The target is a HicB family protein.

Target sequence: MKNMLKYRGYYGTVEYSDEDECFFGKVFGINDLILFEGDSVKALKADFHEAVDSYLESCEERGKEPDKFYKGSFNIRIAPELHKKAALAAEQRHQTLNSFVESAICTMVSTIL

Starting minibinder: SREMEELRKEAKNVGRIFRRAMAAEGDKAINLEHLRKRAKKVLSRLEAFSSEEAARTRVYAEKVLALVEKEMQ

Backbone model:
Amino acid sequence: MKNMLKYRGYYGTVEYSDEDECFFGKVFGINDLILFEGDSVKALKADFHEAVDSYLESCEERGKEPDKFYKGSFNIRIAPELHKKAALAAEQRHQTLNSFVESAICTMVSTIL
Amino acid sequence: SREMEELRKEAKNVGRIFRRAMAAEGDKAINLEHLRKRAKKVLSRLEAFSSEEAARTRVYAEKVLALVEKEMQ
């Protein structure tokens, strides 16, 4: 995760606001909104750490499973023949292999969730 | 004082974070609870101060707290 803060398995974005003359950001890749800011890099990092710590504490108090970050990239191992069939099917549909696999996962997830 | 400056900055931070939260996507429940706690803590600590700066900070923090609580309803 390039150009992001990292703490306790969470990533934080970093942006600058000229209007507010501060850095600000949010915890990346989760549904729960967690924001932080700071007037310096040091203050921004401290507020990010506090935001993550407070989030995890709140989840524990509520009995809520904390949201996990999923970057959308992972490794799989599949049978060579299935790999070949997926590549051929993707080509027939004028899709990248990645796009084809994503569509297949989306279909299966919709069936179950 | 250093503590008074920290309280003023914290009140300002809470207000800015609230504004950004209202413009952002995502489930805001936990963020709003945190903002409520932070605003209340600022107001509690401000009770130790009677300066004009403390009075202004109190007015601002109370305004932000009211906005946060309205959104939590």

Every structure and every change in binding described here was computed, not measured.

## Step 1: E33->Q

The mutation E33->Q weakened predicted binding. On the binder's second helix, E33 had formed a salt bridge with the target's R62, whereas glutamine hardly reached that arginine. The two side chains are similar in size, so the missing negative charge was the likely cause. The starting design was kept.

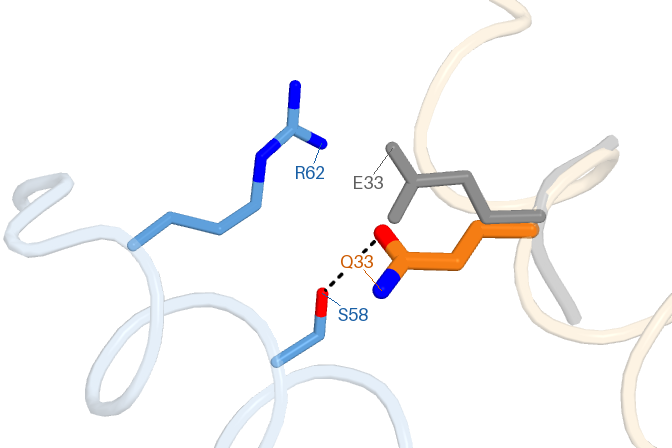
E33->Q beside target S58 and R62, with the old side chain in gray, the new one in orange and target residues in blue. In every panel, a dashed line is a polar contact in that particular model; the description keeps to bonds found in a majority of the models.

## Step 2: I30->F + H34->N

Together, I30->F + H34->N brought a predicted gain. On the second helix, I30 had rested against target Y55, R62 and K64. F30 kept Y55 and lay against target I34, S54 and S58, while N34 largely gave up the histidine's contact with S54. The binder's N31 also gained contact with target L35, including a hydrogen bond to its backbone.

An aromatic ring plausibly suited this partly nonpolar patch, but neither mutation was tested alone. Both were carried forward.

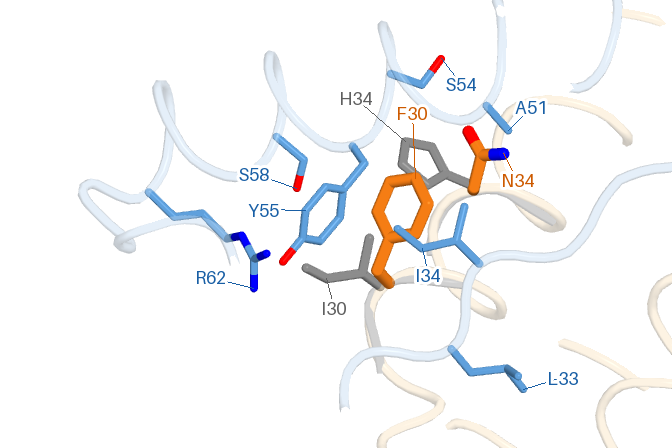
I30->F + H34->N, with target residues including I34, S54, Y55 and S58.

## Step 3: A24->W

Predicted binding was weaker with A24->W, in the loop between the binder's first two helices. Tryptophan retained alanine's contact with target L33 and added target K26, and binder N31 now touched L33 too. However, two hydrogen bonds to the target's backbone disappeared: binder D27 to target N31, and binder N31 to target L35. Accommodating the bulky ring may have pulled these partners out of alignment. A24 stayed.

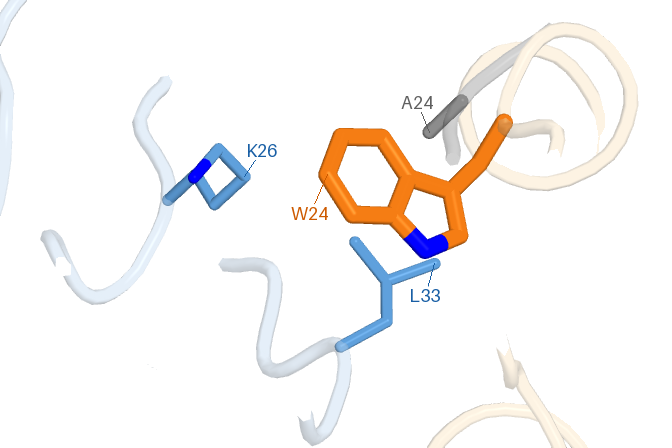
A24->W next to target K26 and L33.

## Step 4: N31->L

The binder mutation N31->L made predicted binding stronger. At this second-helix position, asparagine had touched target L35 and hydrogen-bonded to its backbone. Leucine gave up that bond and nestled against both L33 and L35 of the target. A polar amide is costly to shield from water, so removing it from beside these leucines may have mattered as much as the added contact. L31 joined the best design so far.

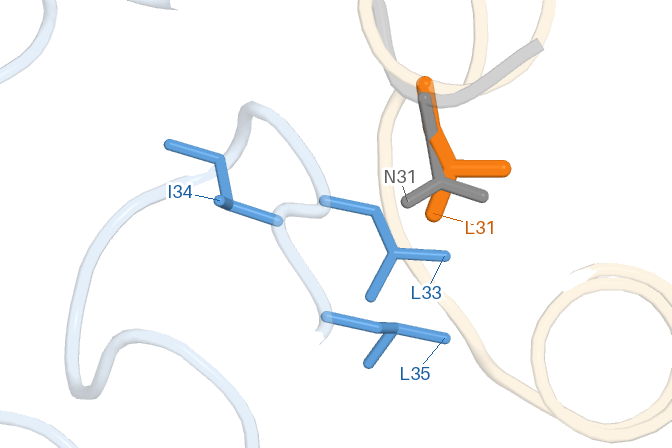
Binder N31->L alongside target L33, I34 and L35.

## Step 5: A24->L + F30->V

With A24->L + F30->V, predicted binding was about the same. In the loop, L24 reached target L35 as well as L33. Valine at position 30 kept target Y55 and picked up K64, but lost the ring's contacts with I34, S54 and S58. Elsewhere, binder D27 met target D32, and binder N34 hydrogen-bonded to target S58. The new contacts may have offset the lost ones. Neither mutation was kept.

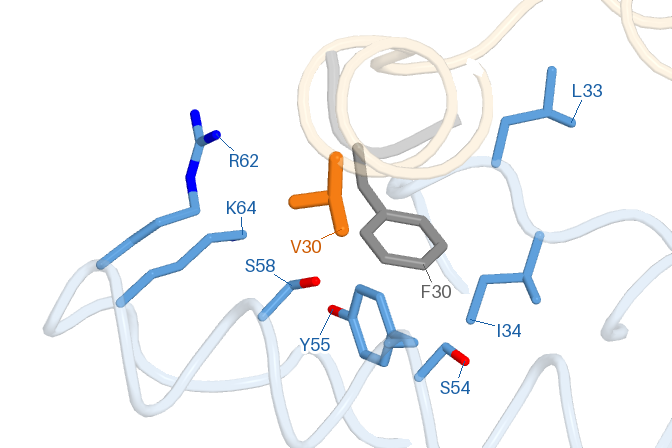
F30->V among target residues including I34, Y55, S58 and K64.

## Step 6: N13->T

A predicted gain followed N13->T, on the binder's first helix. Asparagine had simply leaned against target E37; threonine held that contact and added a hydrogen bond to the same residue. Its short side chain probably placed a donor where the glutamate could use it, which asparagine had not managed despite having a donor of its own. T13 was carried forward with F30, L31 and N34.

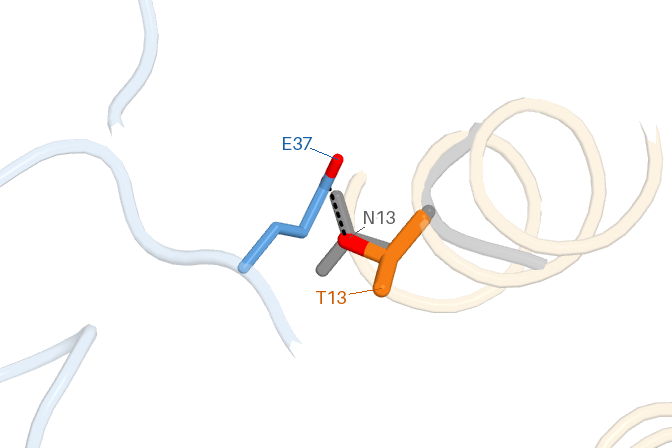
N13->T beside target E37.

## Step 7: R20->F + G26->Y

The pair R20->F + G26->Y produced a large predicted loss and was dropped. From the first helix, R20 had formed salt bridges with target D20 and E37 and lain against F24, while G26 in the loop only grazed target N31 and L33. The mutant could not be placed reliably on the target, so its contacts are unknown. Removing a charge between two acids could have hurt, as could crowding the loop with tyrosine.

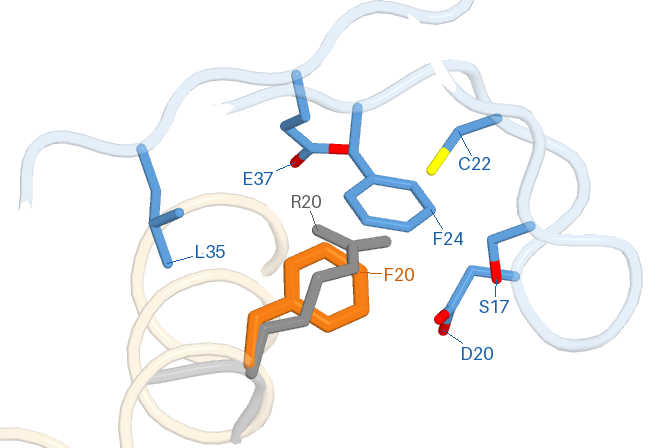
R20->F, with target residues including D20, F24 and E37.

## Step 8: D27->H

D27->H left predicted binding essentially unchanged. This loop residue's backbone hydrogen-bonded to the backbones of target N31 and L33, and histidine preserved both bonds along with the contact against N31. The swap also removed a negative charge near target D32, without evident benefit, suggesting that the repulsion had cost little. D27 remained.

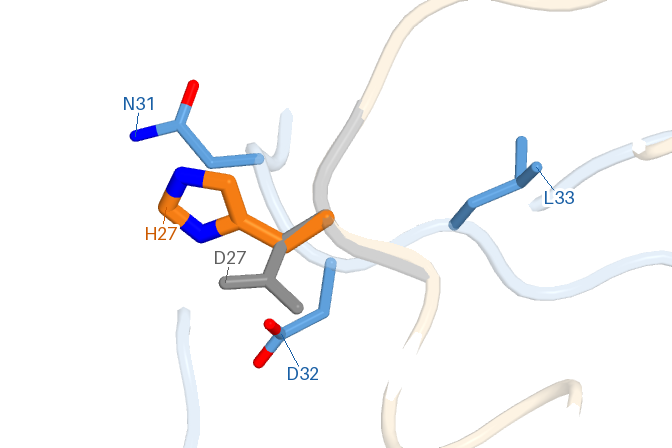
D27->H near target N31, D32 and L33.

## Step 9: A21->L + F30->P

Predicted binding was far weaker after A21->L + F30->P. On the first helix, L21 made firmer contact with target L33 than alanine had. P30 touched target D32 and Y55 but abandoned I34, S54 and S58. Binder K28 also lost target L33, although D27 gained contact with target D32 and N34 hydrogen-bonded to target S54.

Proline was the natural suspect, since it removed the aromatic surface and constrains the backbone, but this step alone could not separate the mutations. Both were discarded.

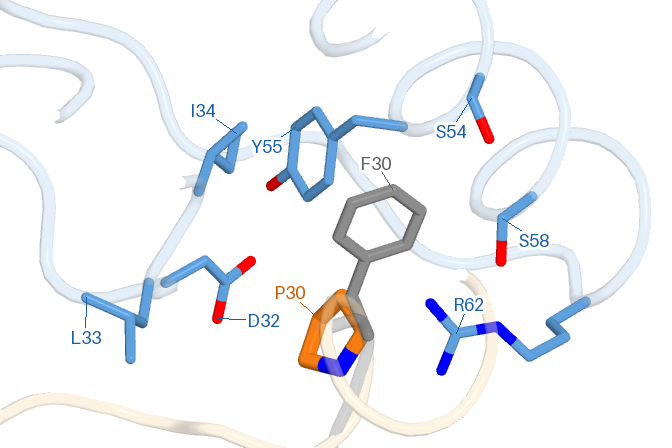
F30->P, with target residues including D32, I34, S54 and Y55.

## Step 10: T13->N + G26->S

Combining T13->N + G26->S led to a large predicted loss. Restoring asparagine removed the hydrogen bond to target E37 gained in step 6. In the loop, serine pressed against target L33, which glycine had only skimmed, while binder D27 lost its snug fit against target N31 and binder K28 lost target L33. The reversal probably explained part of the loss, and a disturbed loop may have added to it. T13 and G26 stayed.

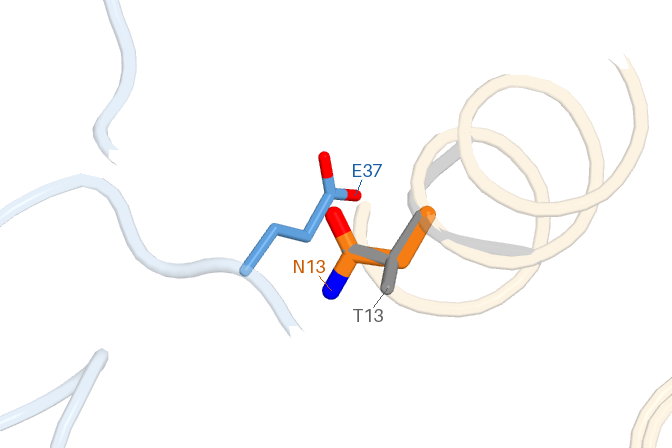
T13->N next to target E37.

## Step 11: K41->R

K41->R made no appreciable difference to predicted binding. Neither lysine nor arginine held a lasting contact with the target from this spot on the second helix, and the charge was conserved. The salt bridge from binder R38 to target D47 vanished, hinting that it contributed little. The mutation was not retained.

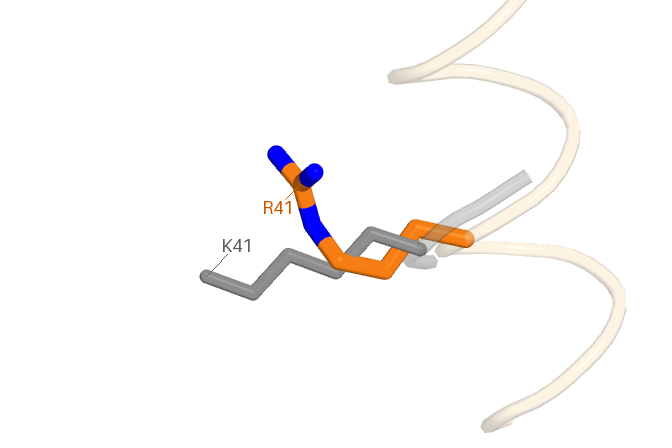
K41->R, with no target residue close enough to be drawn.

## Step 12: D27->Y

Predicted binding held steady with D27->Y. Tyrosine leaned on target D32, where aspartate had leaned on target N31, and both backbone hydrogen bonds to target N31 and L33 survived. Like the histidine in step 8, it suggested that this position worked mainly through its main chain. The best design so far kept D27.

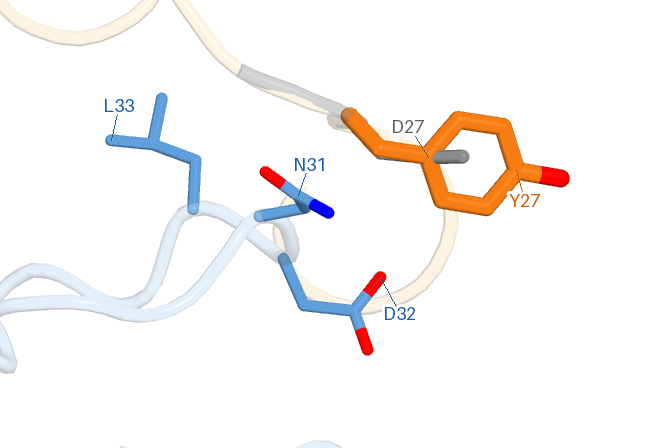
D27->Y beside target N31, D32 and L33.

## Step 13: T13->R + R16->K

The first-helix pair T13->R + R16->K gave neither a predicted gain nor a loss. In place of threonine's hydrogen bond, R13 formed a salt bridge with target E37 and bonded to its backbone, also reaching target D47. K16 kept arginine's salt bridge to E37 and its contact with target D20, but sat less closely against E37.

Meanwhile, binder R20 lost its own bridge to E37. The positive side chains may have been competing for one glutamate. Neither mutation was adopted.

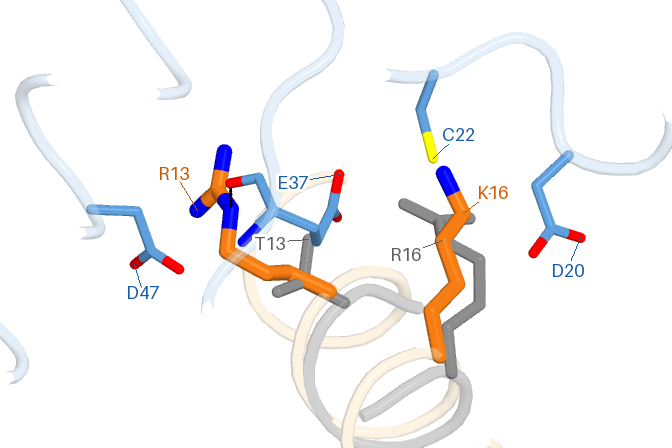
T13->R + R16->K with target D20, C22, E37 and D47.

## Step 14: G26->S + F30->S

G26->S + F30->S resulted in weaker predicted binding. S30 still touched target Y55 and hydrogen-bonded to R62, but no longer covered target I34, S54 and S58. As in step 10, S26 settled against target L33 and binder D27 fitted less closely against target N31. Losing the ring's broad surface, the glycine's flexibility or both could explain the result. The pair was set aside.

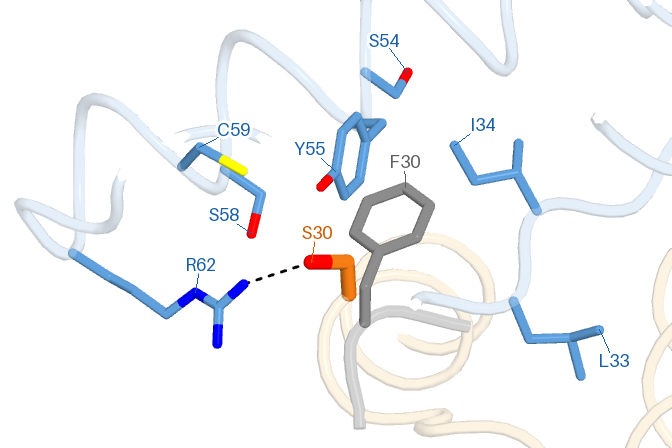
F30->S among target residues including I34, Y55, S58 and R62.

## Step 15: L31->G

After L31->G, predicted binding was roughly level. Leucine's contacts with target L33 and L35 gave way to faint ones with L33 and I34. The binder's F30 also changed partners, leaving target I34 and S54 for D32, C59 and R62.

That rearrangement may have compensated for the missing side chain. Alternatively, the gain in step 4 may have come mostly from removing asparagine; the contacts did not settle which. L31 was retained.

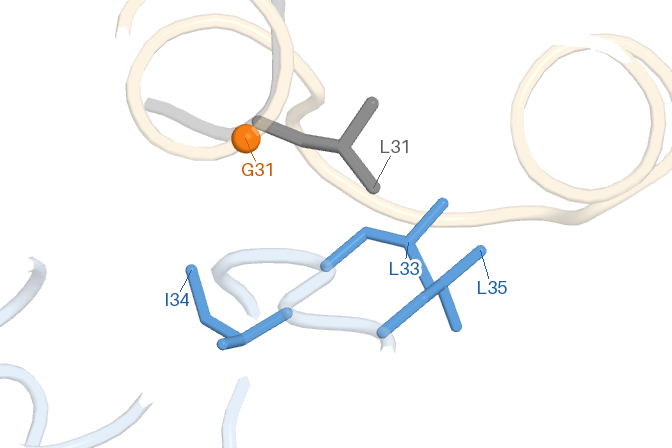
L31->G alongside target L33, I34 and L35.

## Step 16: R20->S + D27->I

A large predicted loss came with R20->S + D27->I. Serine lost the arginine's salt bridges to target D20 and E37 and its contact with F24, and merely brushed target L35. Binder T13 lost its hydrogen bond to E37 as well. I27, by contrast, preserved the loop's backbone bonds to target N31 and L33. Since position 27 had tolerated other swaps, R20->S was the likelier cause, though it was not tested alone. Both were dropped.

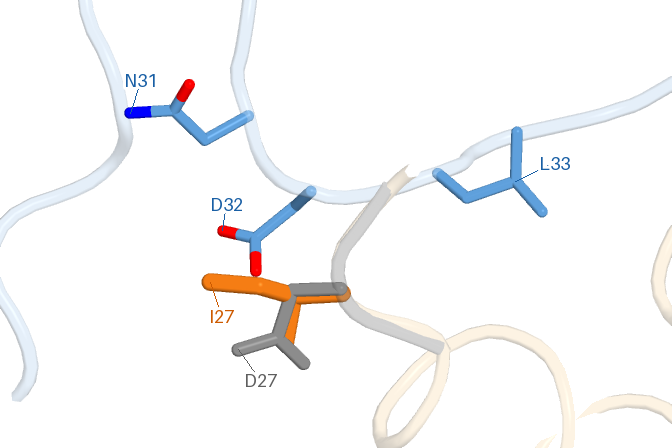
D27->I near target N31, D32 and L33.

## Step 17: A21->L

On its own, A21->L left predicted binding much as it was. Alanine had been at the edge of contact with target L33 and L35, and leucine's closer fit against L33 brought no clear benefit, so A21 stayed. This result also pointed to F30->P, alone or in combination with the leucine, as the source of the large loss in step 9.

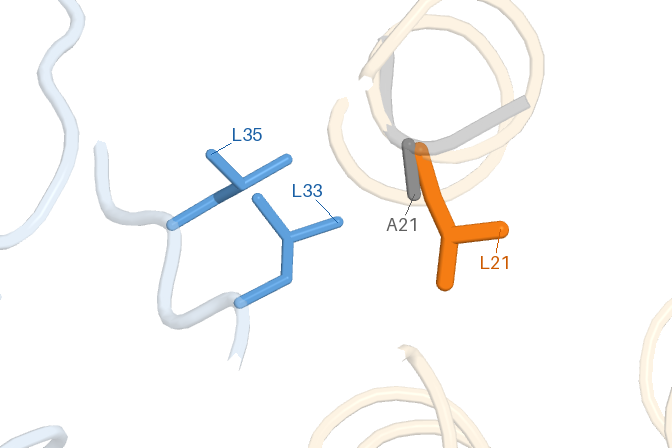
A21->L next to target L33 and L35.

## Step 18: T13->H

T13->H was about neutral for predicted binding. Like threonine, histidine touched and hydrogen-bonded to target E37. It also bonded to target D47, while binder R38 lost its salt bridge to that residue. The bond to E37 again looked like the useful feature, with D47 simply trading one partner for another. T13 was kept.

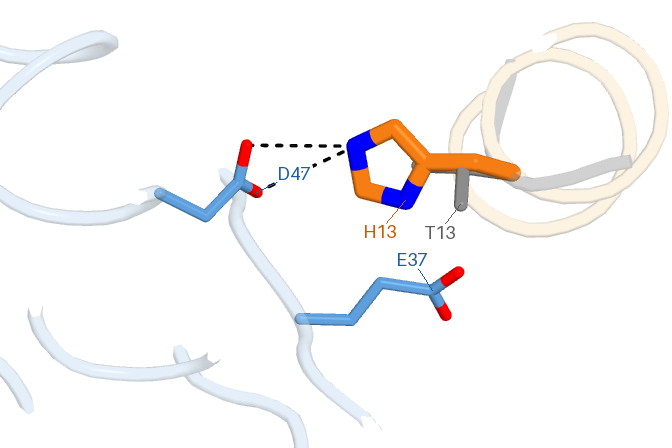
T13->H with target E37 and D47.

## The final design

The best design overall was the one from step 6, carrying N13->T + I30->F + N31->L + H34->N. Its predicted binding was far stronger than that of the starting design, and its interface was modelled with confidence.

Final sequence: SREMEELRKEAKTVGRIFRRAMAAEGDKAFLLENLRKRAKKVLSRLEAFSSEEAARTRVYAEKVLALVEKEMQ

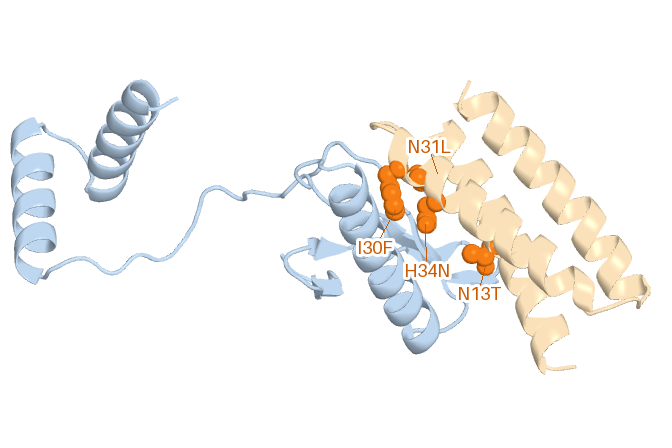
The whole final complex, with the target in pale blue, the binder in pale orange and the side chains that differ from the start as orange spheres.

## What this target wants

The predictions favored positive charge on the binder's first helix, facing the target's acidic D20 and E37. Binder R16, R19 and R20 supplied it, and both variants lacking R20 fared far worse, although each carried a second mutation. At binder position 13, they favored a side chain that hydrogen-bonds to target E37. Threonine sufficed, and histidine, or arginine paired with K16, did about as well.

Around target L33, I34, L35 and Y55, the favored surface was mostly nonpolar, made up of binder I17, A24, F30 and L31. Phenylalanine was the best-supported choice at position 30, though valine kept pace when paired with L24. At position 31, leucine beat asparagine but glycine matched leucine, so bulk there did not appear essential.

In the binder's loop, the predictions favored keeping the backbone hydrogen bonds from position 27 to target N31 and L33, with considerable freedom in that side chain. They argued against tryptophan at binder position 24 and against neutralizing binder E33, the partner of target R62. On the less direct evidence of paired mutations, they also disfavored replacing the binder's G26 or putting proline or serine at position 30.